Editing a nanobody against a Desulfoluna protein phosphatase

The target is a protein phosphatase from Desulfoluna, possibly a single domain of it: MRVEHAALTDVGCKRSRNEDAFFVSDALKLYVVSDGMGGHRAGDVASRLVVEGMQEHIHRATYRESGLGSPSPSGLSPAASCLVDAIGHANRKVWDAARSEAACDGMGATVSAVWICGGTFVSANVGDSPVYCVHGQTIEMVSVPHTLSAGSPGDEGAGHTHVLTRAVGVNEQVVADVCESQCYPGDRFVLCSDGLSNRVSEEEILDAVRRFSAGDASRFLVDLAKDRGGDDNITVVVVTVGARRGVARWLRRVFGPLLPGMKTRARRGGA

Starting nanobody, numbered sequentially like the target: QVQLVESGGGLVQPGRSLRLSCAASGYTFGAYRMAWYRQAPGKQRELVASIGYLGDAEYADSVKGRFTISRDNGKNTVYLQMNSLKPEDTAVYYCNVLLTEYWGQGTQVTVSS

The structures and binding effects below may be plausible, but all were computed and none measured.

The first candidate, G30V + E101M, was heavily disfavored by the calculation. G30 in CDR1 had only grazed target R48, while E101 in CDR3 had lain against target D26 and hydrogen-bonded to its backbone, despite their like charges. Methionine cannot make that side-chain bond, but with no reliable pose for the candidate, the cause stayed open.

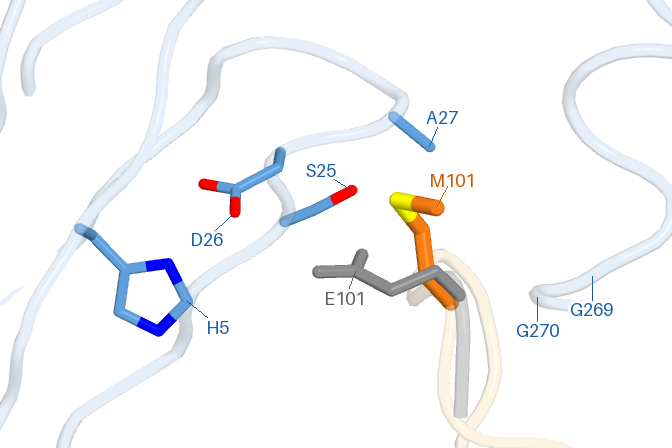
E101M laid onto the earlier pose near target S25, D26 and A27, with the old side chain gray, the new one orange and the target blue. Dashes in these pictures mark polar contacts in a single prediction; the text follows the consensus of the predictions, so the two can differ.

Y32I + R33M, both in CDR1, made the modelled interaction stronger. Y32 had packed against target F22, F23 and V51 and bonded to the F22 backbone, whereas isoleucine just brushed target Q55. M33 gave up arginine's salt bridge to target E56 but packed along target E52, Q55 and E56, keeping the backbone bond to Q55. It also removed a positive charge near target K93, which may have helped. This pair became the best design so far.

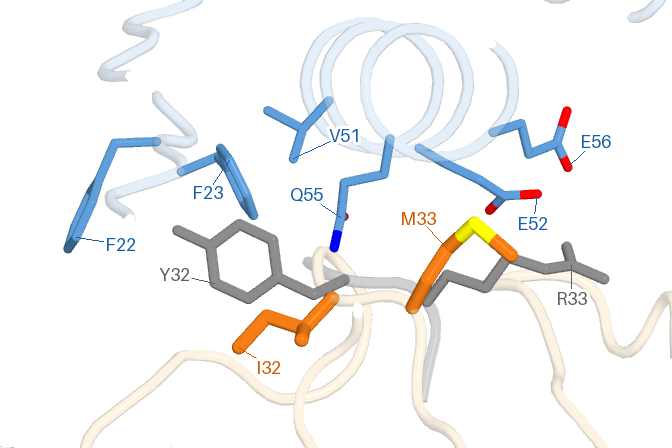
Y32I + R33M among target F22, F23, V51, E52, Q55 and E56.

With E58Y + T100M, the modelled interaction became much weaker. E58 in CDR2 lost its salt bridge to target R60, and tyrosine found no lasting contact. In CDR3, T100 had rested on target F23 and S25, but methionine only skimmed F23 and V24, and the neighboring E101 let go of target D26. Either edit could have been responsible.

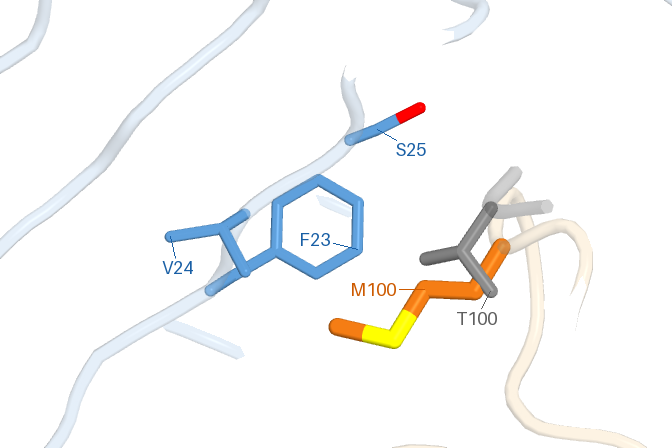
T100M beside target F23, V24 and S25.

The calculation also strongly disfavored G52T + L99I. G52 in CDR2 had hardly reached target E52, but L99 in CDR3 had nestled among target F23, L28, Q55, I58, H59 and Y63, with a backbone bond to target S25. Branching closer to the backbone may suit that largely hydrophobic pocket poorly, or threonine may have crowded position 52. No dependable pose emerged to settle it.

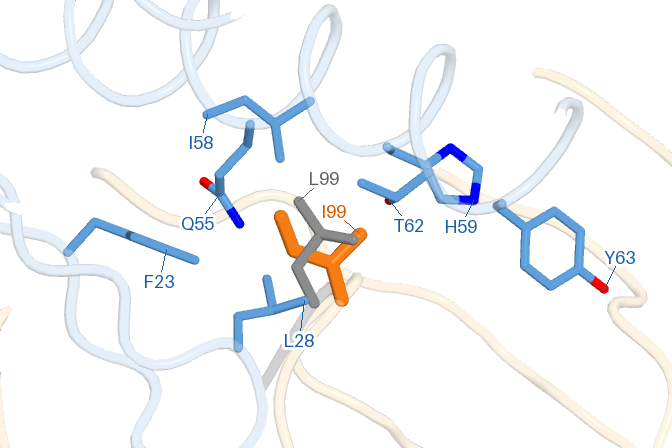
L99I with target F23, L28, Q55, I58, H59 and Y63.

Y53A alone weakened the modelled interaction sharply. This CDR2 tyrosine had packed on target R48 and made a backbone hydrogen bond to target E52, and alanine kept only a faint touch on E52. Since alanine has the same backbone, the ring probably both supplied packing and held the loop in place.

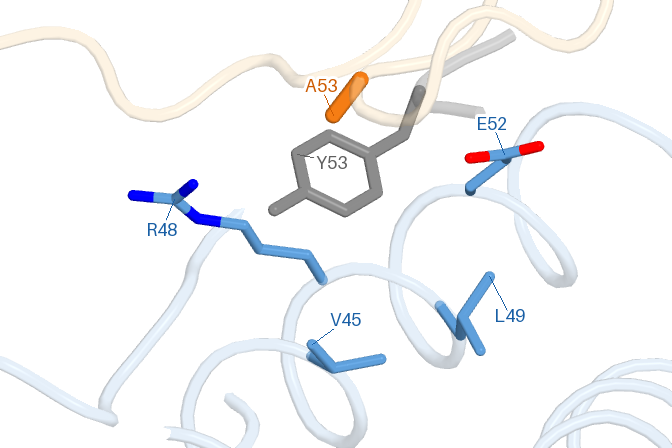
Y53A near target V45, R48, L49 and E52.

Y27Q + G30S, in CDR1, was favored by the calculation. Glutamine kept tyrosine's packing on target F22 and added a hydrogen bond to the backbone of target A7. Serine also reached F22, where glycine had made no stable contact, and binder F29 gained contact with target N18. Small or polar side chains seemed to suit these strands, and both edits were carried forward.

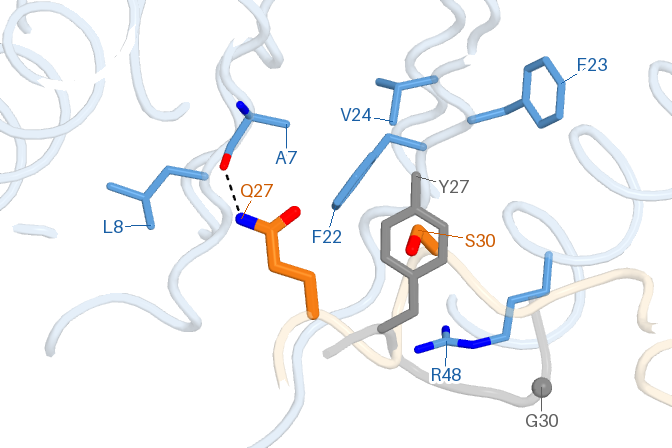
Y27Q + G30S beside target A7, L8 and F22.

T100S left the modelled interaction essentially unchanged. Serine still packed on target F23, though no longer on S25, which suggests threonine's methyl group contributed little. The best design so far kept T100.

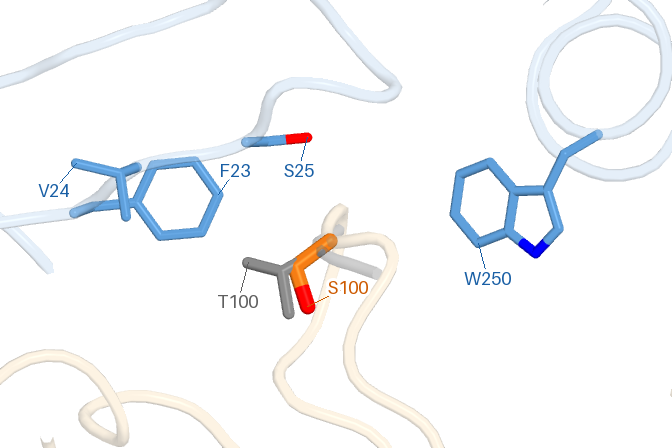
T100S next to target F23, V24 and S25.

For D56E + T100R, the modelled interaction was far weaker. D56 in CDR2 already sat near the like charge of target E52, and glutamate preserved that charge. Arginine put a long, charged chain where threonine had fitted against target F23 and S25. Either is a plausible liability, but the candidate could not be placed with confidence.

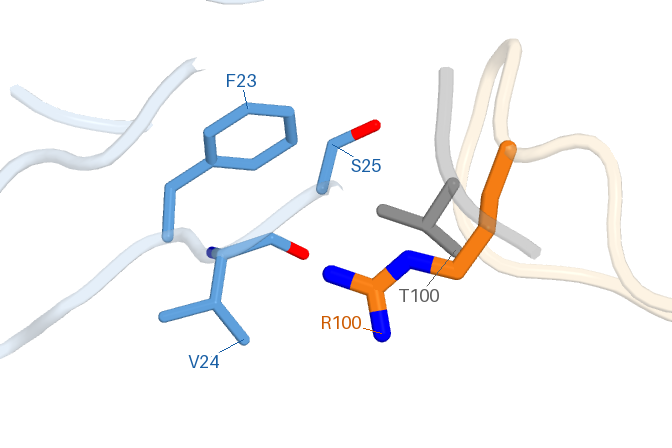
T100R laid onto the earlier pose by target F23, V24 and S25.

F29R, in CDR1, strengthened the modelled interaction and was kept. Phenylalanine had simply packed on target T9, N18 and R48. Arginine packed on target T9, E19 and F22, hydrogen-bonded to S47 and the backbones of N18 and D20, and formed a salt bridge with D44. Its own backbone paired with that of target F22, and binder Q27 gained a bond to the target T9 backbone. This polar network apparently outweighed the nearby positive charge of target R48.

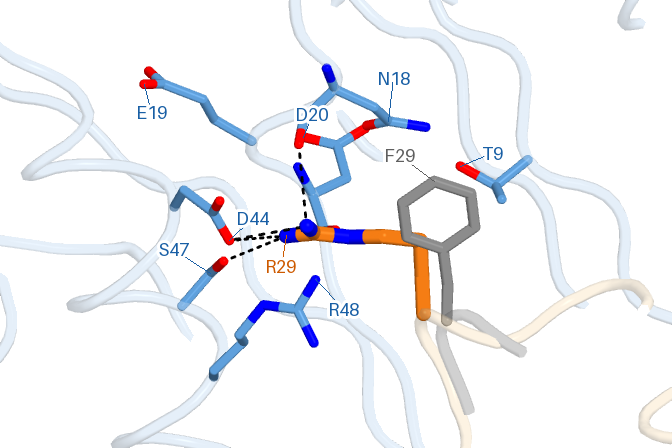
F29R among target T9, N18, D20, D44, S47 and R48.

G52L + L98S was disfavored by a wide margin. Leucine added bulk where glycine had only grazed target E52. Serine shortened a CDR3 residue that had packed on target H59 and bonded through its backbone to target Q55. Crowding or lost packing could explain it, though there was no trustworthy pose to inspect.

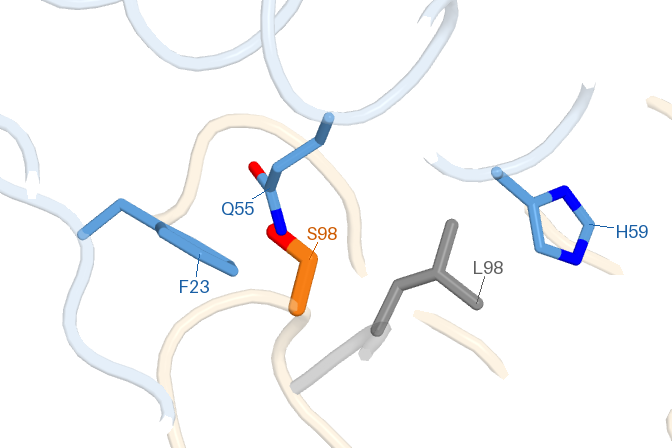
L98S laid onto the earlier pose near target F23, Q55 and H59.

R29N + L54F gave a stronger modelled interaction. Asparagine dropped the salt bridge to target D44 and the bonds to target N18 and S47, but avoided the like charge of target R48. It hydrogen-bonded to target T9 and retained the bonds to the D20 and F22 backbones. In CDR2, L54 had touched only target L49, whereas phenylalanine spread over V45, R48 and L49 on that helix. Their separate contributions are unknown, and both joined the best design so far.

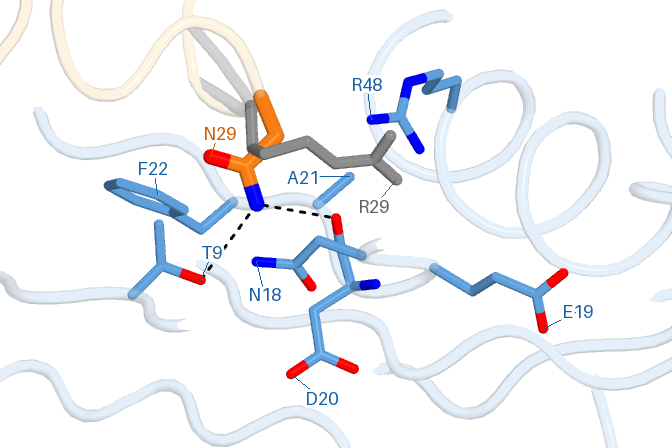
R29N beside target T9, N18, D20, F22 and R48.

M33R + T100L made the modelled interaction much weaker. Arginine formed salt bridges with target E52 and E56 but lacked methionine's packing on target Q55. Leucine barely reached target F23, on which threonine had rested, and binder L99 lost its backbone bond to target S25. The new salt bridges were evidently not enough, perhaps because bulk at position 100 unsettled CDR3.

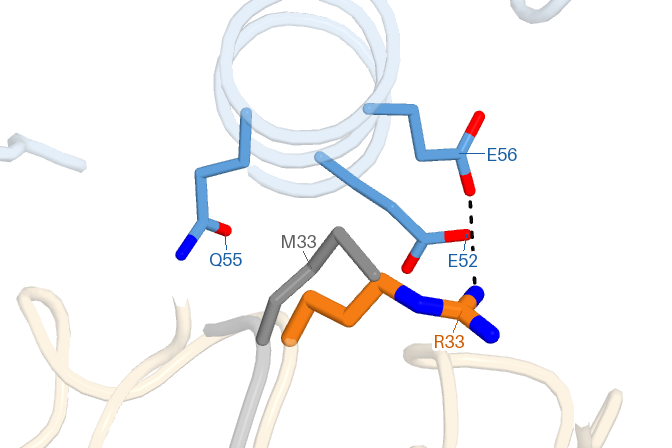
M33R facing target E52, Q55 and E56.

The calculation disfavored N29G + Y102F. Glycine lost the hydrogen bonds to target T9, D20 and F22, and binder Q27 lost several contacts too. In CDR3, phenylalanine kept tyrosine's packing on target H5 and V24 but had no hydroxyl to bond to H5. Both edits removed polar links, so either could have mattered.

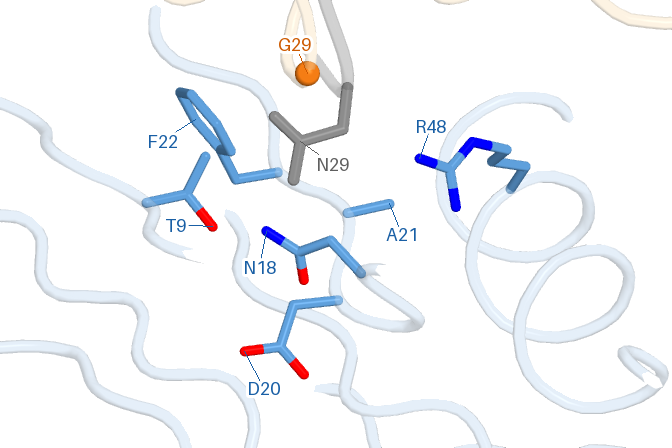
N29G near target T9, D20, A21 and F22.

A large weakening of the modelled interaction followed I32S + Y53P. By now I32 packed on target R48, V51 and E52, and serine reached only V51. Proline touched target R48 and E52 but, lacking a backbone NH, lost tyrosine's bond to E52. Both edits plausibly loosened the hold on this helix.

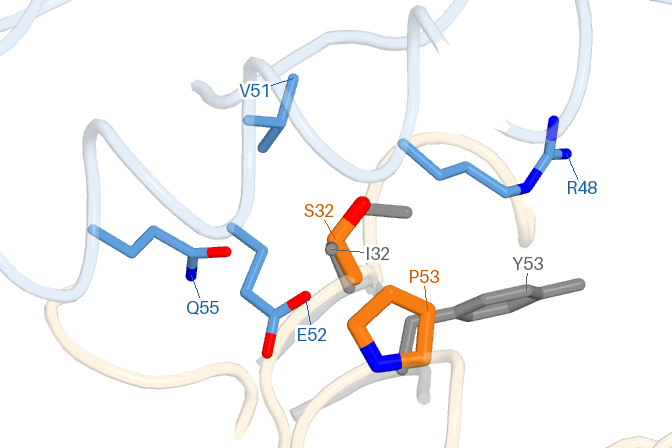
I32S + Y53P against target R48, V51, E52 and Q55.

Q27W + T100Y was strongly disfavored. Neither new ring found a stable contact, so glutamine's bonds to the target A7 and T9 backbones and threonine's packing on target F23 disappeared. The nanobody shifted, N29 lost bonds to target T9 and F22, and framework residues Y37 and R45 met the target around H59 and Y63. The rings may have been too large for the original pose.

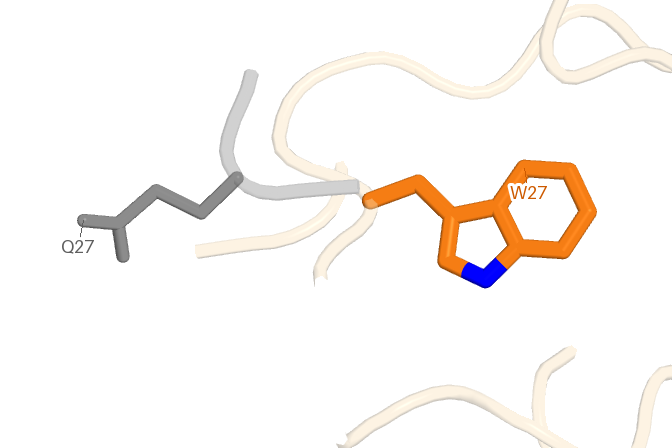
Q27W with the old binder laid onto the new pose, and no target residue close enough to draw.

Reverting position 32 with I32Y left the modelled interaction far weaker. Tyrosine packed on target R48 and V51 but missed E52, while binder Q27 lost its contacts with target L8 and T9. This single edit showed that the calculation preferred isoleucine in this background, probably because the larger ring disturbed the seating of CDR1.

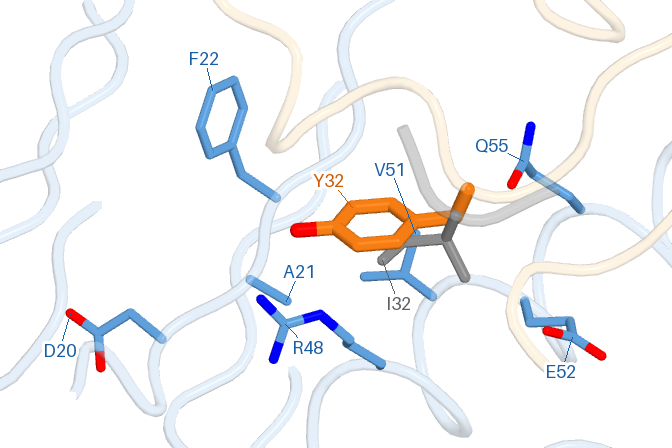
I32Y among target F22, R48, V51 and E52.

With L98T + E101N, the modelled interaction got weaker. Threonine kept leucine's contacts with target Q55 and H59, so those offered no explanation. Asparagine removed the like charge beside target D26, but also lost the bond to its backbone and only brushed D26 and A27. Binder M33 and Y102 each lost some packing as well. The lost bond may have mattered more than the relieved repulsion.

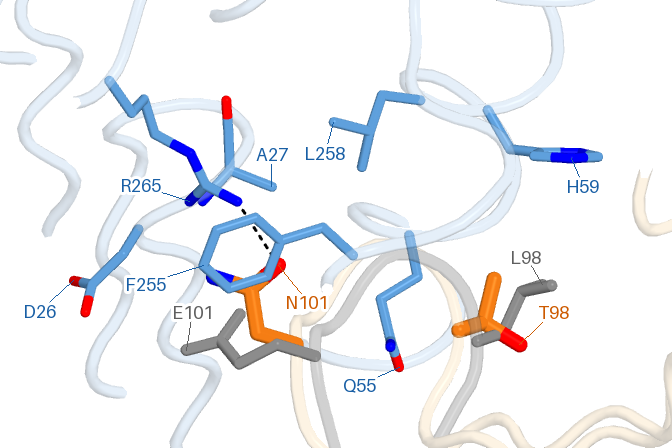
L98T + E101N near target D26, A27, Q55 and H59.

The best design overall came from the R29N + L54F candidate and carried Y27Q + F29N + G30S + Y32I + R33M + L54F. Its modelled interaction was far stronger than the starting one, with a confidently predicted interface.

Final sequence: QVQLVESGGGLVQPGRSLRLSCAASGQTNSAIMMAWYRQAPGKQRELVASIGYFGDAEYADSVKGRFTISRDNGKNTVYLQMNSLKPEDTAVYYCNVLLTEYWGQGTQVTVSS

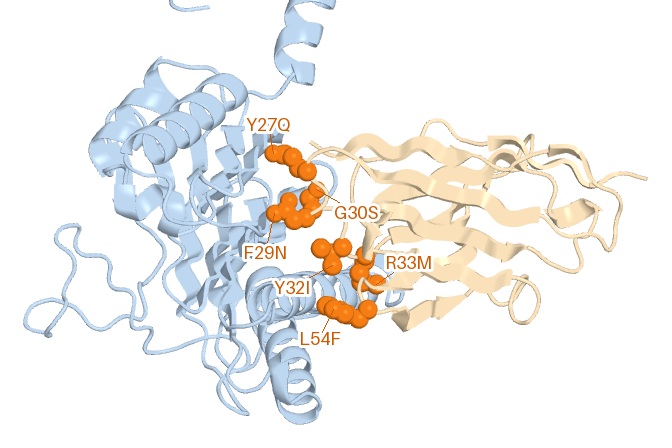
The final complex, with the target pale blue, the binder pale orange and side chains that differ from the start as orange spheres.

For this target, the predictions favor a CDR1 that hydrogen-bonds along target A7, T9, D20 and F22, using glutamine at binder position 27, asparagine or arginine at 29, and a small serine at 30. Against the helix spanning target V45 to E56, they favor packing from isoleucine at 32, methionine at 33, and aromatic rings at 53 and 54. In CDR3, the favored design had L99 in the pocket around target F23, L28 and I58, L98 on target H59, threonine (or, about equally, serine) at 100, and hydrogen bonds from E101 and Y102 to target D26 and H5.

The clearest things to avoid, according to the calculation, are tyrosine at binder position 32 and alanine at 53. Every candidate that enlarged position 100 or replaced G52 was also heavily disfavored, although each carried a second edit. Charge pairing alone was a poor guide, since favored candidates gave up salt bridges and tolerated like charges near the interface.